# Substitutions in a minibinder against a DinB-like protein

The target is a DinB-like domain-containing protein from the Bacteroidota/Chlorobiota group.

Target sequence: MLKKPETNQYPEYYQKYVNLVPDGDIIEILKSNKEEITKLLSGLTDKQAEYRYAEGKWCIKEVLGHIIDLERIFTDRSLRIARNQKTNIPQYDHDAFVKEANFDRQKIGDLIEQYVAARNSALAMFKSFDDEAWERIGISGEKNFIAKCFPFIIAGHELHHLGIIKERYLPGV

Starting binder sequence: MTLIEQVRKAMDELKAEGADVGHGDSDKLFELFQREAEGASDEEILALVEKHFDETVAERLRALRAQQQ

A model of the two together, with the target as the first chain:
């Protein structure tokens, strides 16, 4: 069972996400999160999923798209670091990605399909890493990351947004 | 640097670190904030930061202000 990274093994900003992850097997937590998020969002019509609780805020479709984008990017970072890439891995501008993706024009069912596909691909890859690969350290945005931090950040980040969806969005749909 | 300019700096730094600054279009959110902040006191501007942005922006702003004192 993979242990949470030490706080000095990844950038401080991500500690708030890692701290949201409950104790347990991170692989099973990622599976459980997938089922919870899919169940919750499958109950929404497209119109409900396009709800914004204030001007300038993302709609639910854009929040989900942002979750998917982060998972795809951080799975790629996990791959590269586990494969012992030592060169700097570029950052991405998540705000710009959401702006260009037009997630609000996609169907919620298609976005859920993308979410499930990205999760299943990440899970299959994570199961393939041995202990040595998980302990490798690489560089992204000139900051050090241990390979094992990425499944915890992915899980915590979506838990963060799931909380916001429940608290800020669902009351108004 | 004005308080409003410090807010923009805090947002830009957080975005460069991969942080979510407001769960939305950050340029639009800043525009809405800036419009409401026109003529506001510093106390009122700080309250508007909490209204429009993720709390990490307020935390970064406090850190930036502490460094300049």

Every structure and binding effect described here is a computed prediction, not a measurement.

## Trial 1: p.Thr56Pro/p.Arg60Ala

Predicted affinity decreases with p.Thr56Pro/p.Arg60Ala, so the starting design stays. In binder helix 4, Thr56 rests against target Tyr13 and Lys16, whereas proline only grazes Lys16. Nearby binder Asp54 also loses its salt bridge to that lysine. Position 60 makes no lasting target contact either way, so proline is the likelier cause.

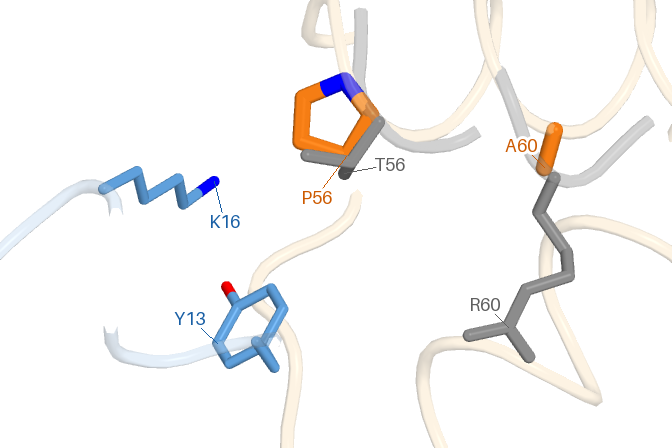
The p.Thr56Pro/p.Arg60Ala substitutions, with old side chains in gray, new ones in orange, and target Tyr13 and Lys16 in blue. Dashes in these pictures mark polar contacts in a single prediction; the discussion ignores those that don't recur across predictions.

## Trial 2: p.Asp20Glu/p.Ser26Val/p.Leu29Met

The calculation strongly disfavors p.Asp20Glu/p.Ser26Val/p.Leu29Met. The variant cannot be placed reliably, so its contacts are unknown. Valine lacks the hydroxyl that Ser26, in binder helix 2, uses to hydrogen-bond with target Asp95, but that loss is only one possible explanation.

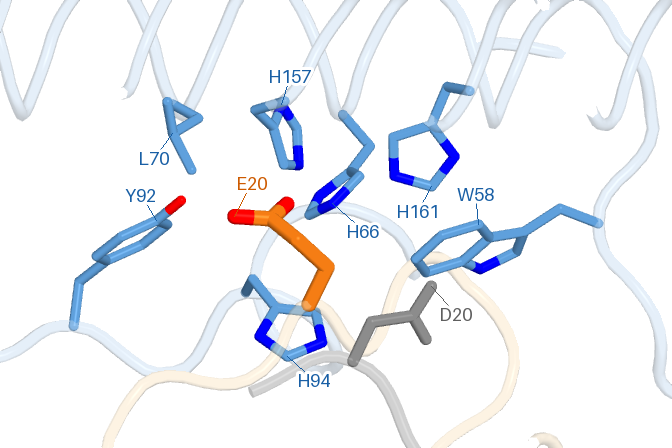
The p.Asp20Glu substitution overlaid on the earlier pose, with target residues including His66, His94, His157 and His161.

## Trial 3: p.Asp20Leu/p.Ser26Asn

The pair p.Asp20Leu/p.Ser26Asn is predicted to be tolerated, ranking about level with the start, and is not kept. In the binder's first loop, Leu20 retains the backbone hydrogen bond to target Tyr13 and adds packing against target Trp58. Binder Asn26 touches target Asp95 without serine's hydrogen bonds, so gains and losses may cancel.

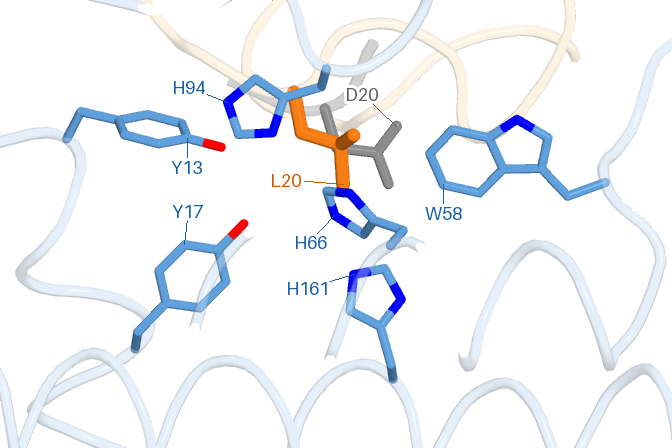
The p.Asp20Leu substitution among target residues including Tyr13, Trp58 and His161.

## Trial 4: p.Lys15Arg/p.Asp20Ser

With p.Lys15Arg/p.Asp20Ser, predicted affinity increases, making this the best design so far. In binder helix 1, Lys15 pairs with target Asp95, while Arg15 lies against target Asp93 and forms its salt bridge there. Binder Ser20 preserves the backbone bond to target Tyr13. Arginine's broad, positively charged tip may suit this acidic patch, although either substitution could supply the gain.

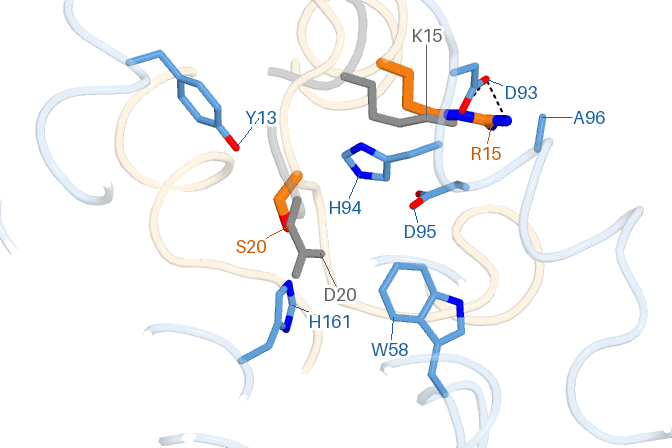
The p.Lys15Arg/p.Asp20Ser pair with target residues including Tyr13, Asp93 and Asp95.

## Trial 5: p.Gly24Leu/p.Arg35Glu

The p.Gly24Leu/p.Arg35Glu variant ranks far worse and is dropped. No dependable binding geometry emerges. Gly24 in the binder loop brushes target Gly56, Lys57, Trp58 and Asp95, where leucine may not fit. Arg35 in binder helix 2 has no persistent target contact, though reversing its charge could also matter.

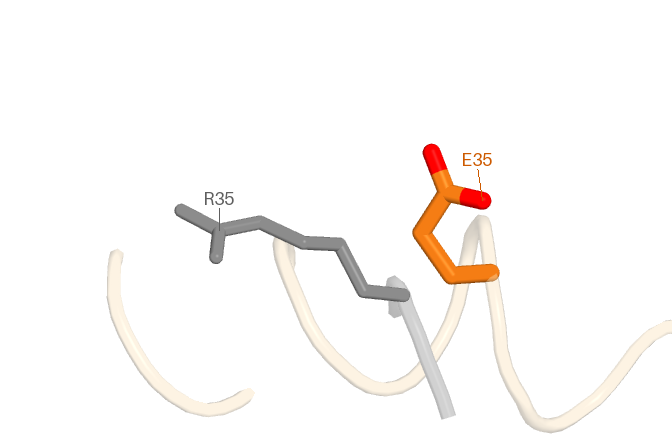
The p.Arg35Glu substitution overlaid on the earlier pose, with no target residue close enough to draw.

## Trial 6: p.Gly22Gln/p.Asp25Glu/p.Leu29Pro

Together, p.Gly22Gln/p.Asp25Glu/p.Leu29Pro are predicted to be severely damaging, and the modelled placement is uncertain. Beforehand, binder Gly22 and Asp25 make backbone hydrogen bonds with target Lys57 and Gly56, respectively, and binder Leu29 sits against both. Proline may distort helix 2, while replacing glycine may restrict the loop leading into it.

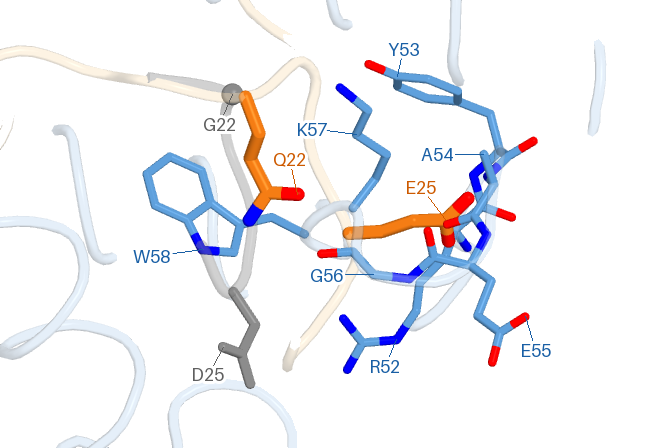
The p.Gly22Gln/p.Asp25Glu substitutions overlaid on the earlier pose, beside target Arg52 through Trp58.

## Trial 7: p.His23Asp/p.Leu32Val

The calculation favors p.His23Asp/p.Leu32Val, and both are carried forward. In the binder loop, Asp23 gives up histidine's packing against target His160 and His161 but keeps both the backbone pairing and the packing with target Trp58. In helix 2, Val32 meets target Glu55 as leucine does.

Salt bridges also appear from binder Arg35 to target Glu55 and from binder Asp54 to target Lys16. The benefit may therefore be indirect, with smaller side chains letting other charged groups meet.

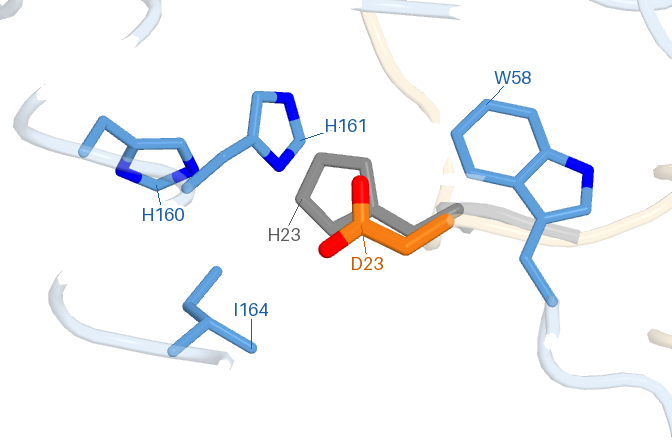
The p.His23Asp substitution beside target Trp58, His160, His161 and Ile164.

## Trial 8: p.Arg15Phe/p.Phe53Ser

Predicted affinity decreases sharply with p.Arg15Phe/p.Phe53Ser, which yields no trustworthy pose. In the best design so far, binder Arg15 forms salt bridges with both target Asp93 and Asp95, which phenylalanine cannot do. Binder Phe53, in the loop after helix 3, has no stable target contact, so any harm from serine there may involve the binder's own packing.

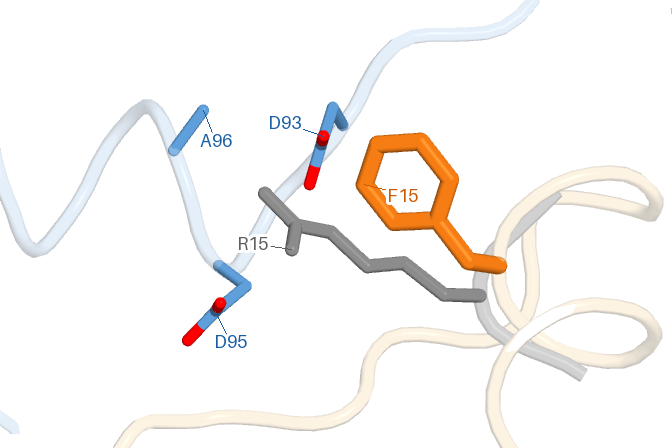
The p.Arg15Phe substitution overlaid on the earlier pose, near target Asp93, Asp95 and Ala96.

## Trial 9: p.Ala19Thr/p.Asp25Glu

The p.Ala19Thr/p.Asp25Glu variant is predicted to bind more weakly. In the binder loop, Thr19 contacts target Tyr13 just as alanine does. Binder Asp25 lies near target Asp95 but also forms a salt bridge with target Lys99. The longer Glu25 loses that bridge and presses against Asp95, plausibly a poor electrostatic trade.

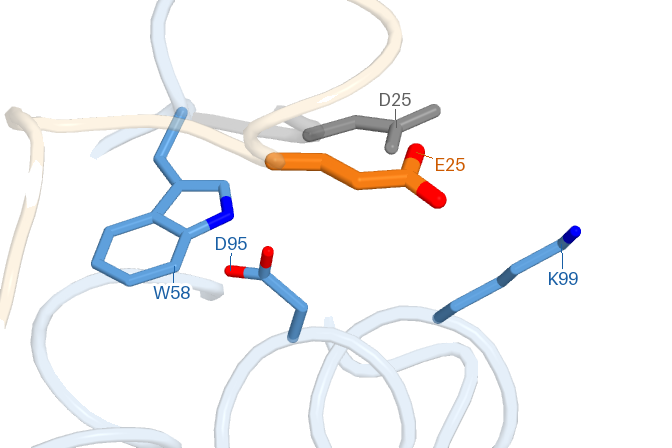
The p.Asp25Glu substitution with target Trp58, Asp95 and Lys99.

## Trial 10: p.Ser20Tyr/p.Glu55Gln

Introducing p.Ser20Tyr/p.Glu55Gln makes the design rank worse. Binder Tyr20 keeps the backbone bond to target Tyr13 and adds contact with target His161. In binder helix 4, Gln55 loses glutamate's faint contact with target Lys16. More contacts appear than disappear, so they do not readily explain the decline.

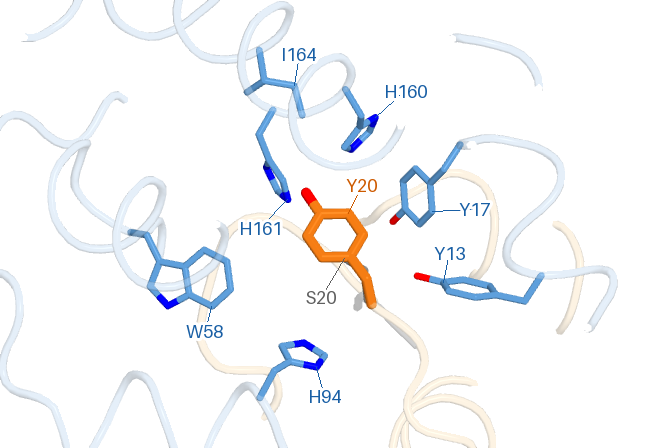
The p.Ser20Tyr substitution with target residues including Tyr13, His94 and His161.

## Trial 11: p.Asp25Glu/p.Ser26Asp

A large decrease in predicted affinity follows p.Asp25Glu/p.Ser26Asp. Binder Glu25 again trades the bridge to target Lys99 for contact with target Asp95. Binder Asp26 keeps its backbone bond to Asp95 but replaces serine's hydrogen-bonding hydroxyl with a negative charge. Repulsion among the three carboxylates is a likely explanation.

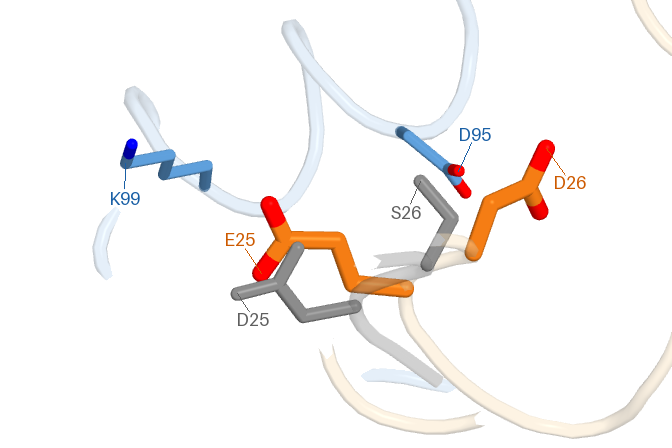
The p.Asp25Glu/p.Ser26Asp pair beside target Asp95 and Lys99.

## Trial 12: p.Ser20Asp/p.Ile45Ala/p.Asp54Ser

The combination p.Ser20Asp/p.Ile45Ala/p.Asp54Ser is disfavored by the calculation. Binder Asp20 retains the bond to target Tyr13 and gains contact with target His94, but Ser54, in the binder's last loop, loses the salt bridge to target Lys16. Binder position 45 makes no regular target contact, though alanine might weaken packing around helix 3. These effects cannot be separated here.

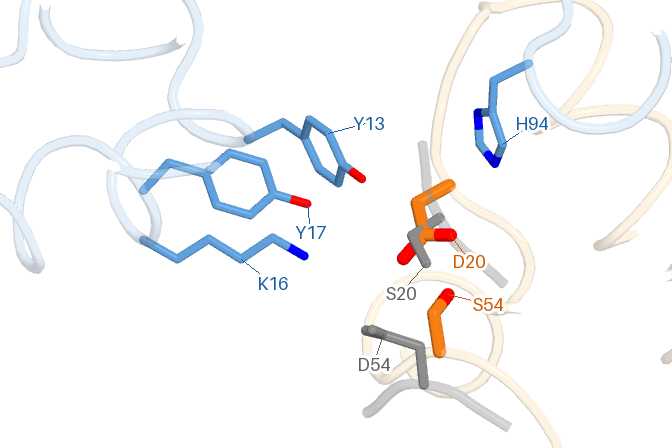
The p.Ser20Asp/p.Asp54Ser substitutions with target Tyr13, Lys16, Tyr17 and His94.

## Trial 13: p.Gly18Gln/p.Asp23Phe

With p.Gly18Gln/p.Asp23Phe, the design is predicted to bind more weakly. Where binder Gly18 only skims the surface, glutamine hydrogen-bonds to target Arg77 and the backbone of target Tyr92. Binder Phe23 keeps the backbone pairing with target Trp58 but shifts its packing to target His160, His161 and Ile164. The extra contacts leave the result unexplained, although strain in the loop is possible.

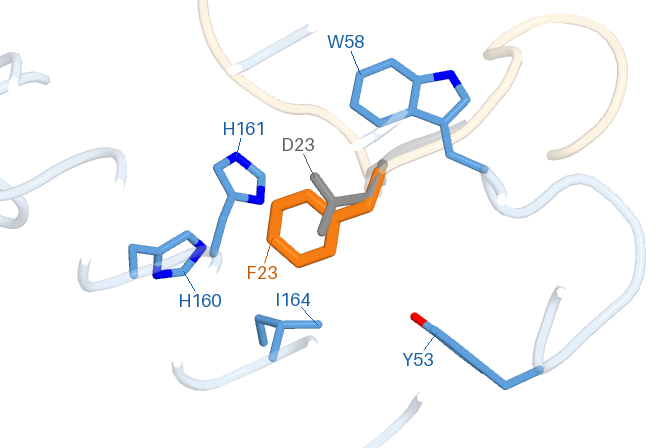
The p.Asp23Phe substitution among target Tyr53, Trp58, His160, His161 and Ile164.

## Trial 14: p.Ala19Leu/p.Leu29Met/p.Phe53Met

The set p.Ala19Leu/p.Leu29Met/p.Phe53Met is predicted to be advantageous and replaces the trial 7 variant as the best design so far. The partners stay the same: binder Leu19 meets target Tyr13, binder Met29 meets target Gly56 and Lys57, and binder Met53 has no consistent target contact. Binder Glu17 regains a backbone hydrogen bond to target Gln91. A subtle change in fit may be responsible, but no single substitution can be credited.

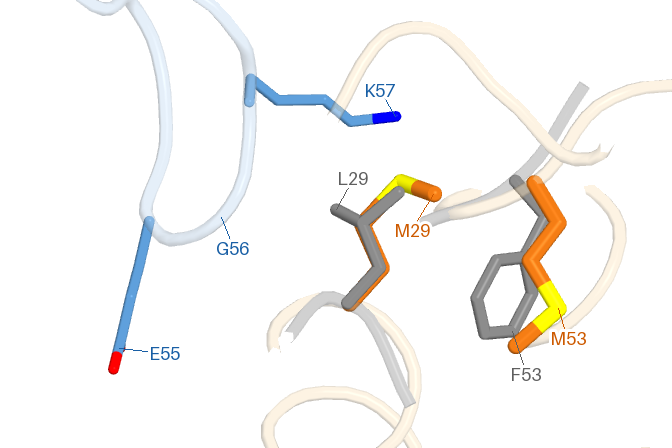
The p.Leu29Met/p.Phe53Met substitutions with target Glu55, Gly56 and Lys57.

## Trial 15: p.Asp25Ala/p.Ser26Gly

Predicted affinity decreases with p.Asp25Ala/p.Ser26Gly. Both binder positions keep their backbone hydrogen bonds, but Ala25 loses the salt bridge to target Lys99, and Gly26 loses the side-chain bond to target Asp95. Removing a negative charge near Asp95 apparently does not compensate, and glycine may also loosen the start of helix 2.

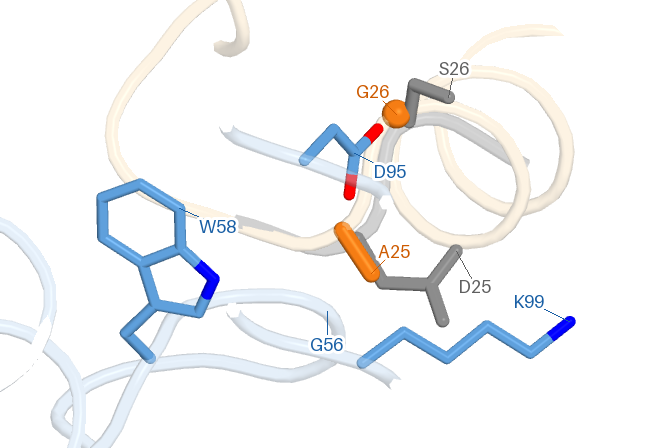
The p.Asp25Ala/p.Ser26Gly pair with target Gly56, Trp58, Asp95 and Lys99.

## Trial 16: p.Leu19Ala/p.Ser20Glu

The p.Leu19Ala/p.Ser20Glu variant is predicted to bind more tightly and becomes the best design so far. The binder's restored Ala19 still rests on target Tyr13. Binder Glu20 keeps the backbone bond to that tyrosine, adds hydrogen bonds to target His66, His157 and His161, and lies against target His66 and His94.

Glutamate seems long enough to hydrogen-bond with histidines that serine and aspartate miss, although the alanine may contribute too. Glu20 also appears in trial 2, suggesting that the poor result there reflects its accompanying substitutions or the earlier background.

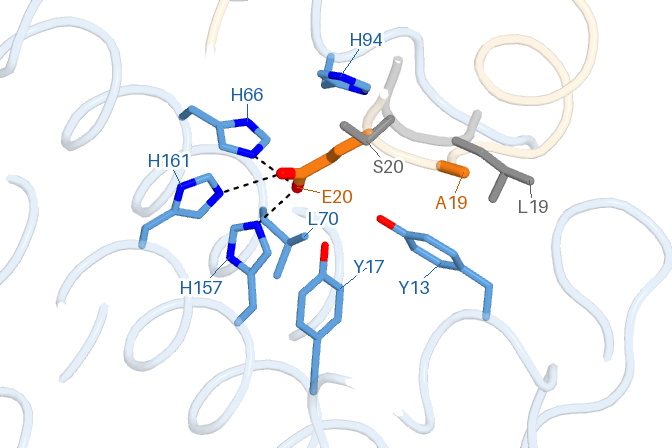
The p.Leu19Ala/p.Ser20Glu pair with target residues including Tyr13, His66, His94, His157 and His161.

## Trial 17: p.Gly22Pro/p.Asp27Glu

The calculation heavily disfavors p.Gly22Pro/p.Asp27Glu. Binder position 22 exchanges a glancing contact with target Trp58 for one with target Lys57, and position 27 in helix 2 loses its light touch on target Lys99. Binder Arg15 also stops packing against target Asp95. These changes seem small for such a penalty, so proline may be constraining the loop unfavorably.

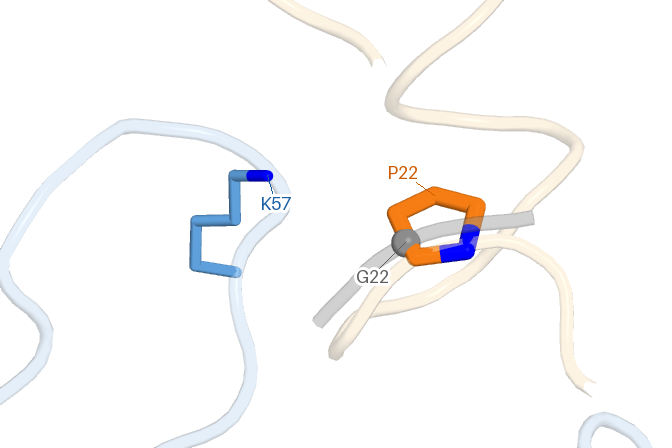
The p.Gly22Pro substitution beside target Lys57.

## Trial 18: p.Glu17Leu/p.Val32Ile/p.Arg35Lys

The p.Glu17Leu/p.Val32Ile/p.Arg35Lys variant ranks worse and is not kept. In binder helix 1, Leu17 loses the backbone bond to target Gln91. In helix 2, Ile32 maintains contact with target Glu55, but Lys35 loses arginine's salt bridge to it. Either loss could matter, and the second suggests that keeping a charge does not guarantee keeping its partner.

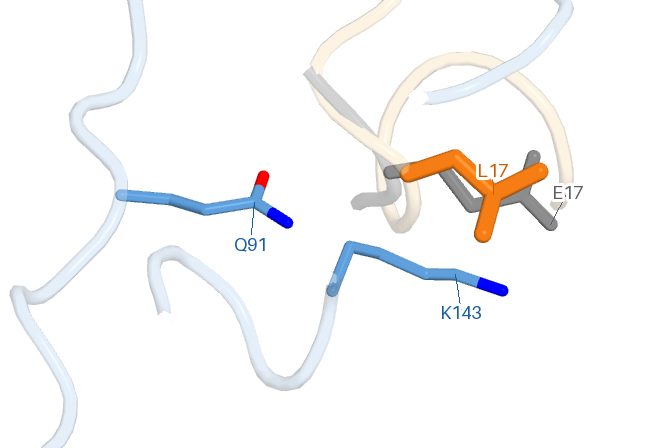
The p.Glu17Leu substitution near target Gln91 and Lys143.

## What the target wants from a binder

The overall best design comes from trial 16 and ranks far better than the start, with a confidently predicted interface. Its net substitutions are p.Lys15Arg/p.Asp20Glu/p.His23Asp/p.Leu29Met/p.Leu32Val/p.Phe53Met.

Final binder sequence: MTLIEQVRKAMDELRAEGAEVGDGDSDKMFEVFQREAEGASDEEILALVEKHMDETVAERLRALRAQQQ

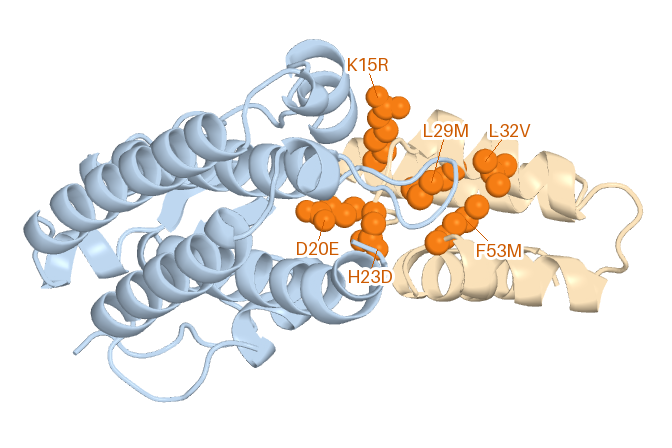
The final complex, with the target in pale blue, the binder in pale orange, and side chains that differ from the start as orange spheres.

The predictions favor a binder loop that hydrogen-bonds through its backbone to target Tyr13 and Trp58 while extending Glu20 toward target His66, His157 and His161. In that loop, they favor a compact Asp23 beside target Tyr53 and Ile164, and retaining the glycines at 18, 22 and 24.

Around the loop, the favored design matches charges: binder Arg15 with target Asp93 and Asp95, binder Asp25 with target Lys99, binder Arg35 with target Glu55, and binder Asp54 with target Lys16. The binder's small hydroxyl-bearing Ser26 and Thr56 bond to target Asp95 and Lys16, respectively, and its nonpolar Met29 and Val32 rest against target Lys57 and Glu55.

The predictions disfavor variants that crowd more acid against target Asp95, break those salt bridges, put tyrosine at binder position 20 or phenylalanine at 23, or introduce proline at 22, 29 or 56. Because every trial changes several residues, each single-position preference remains an inference.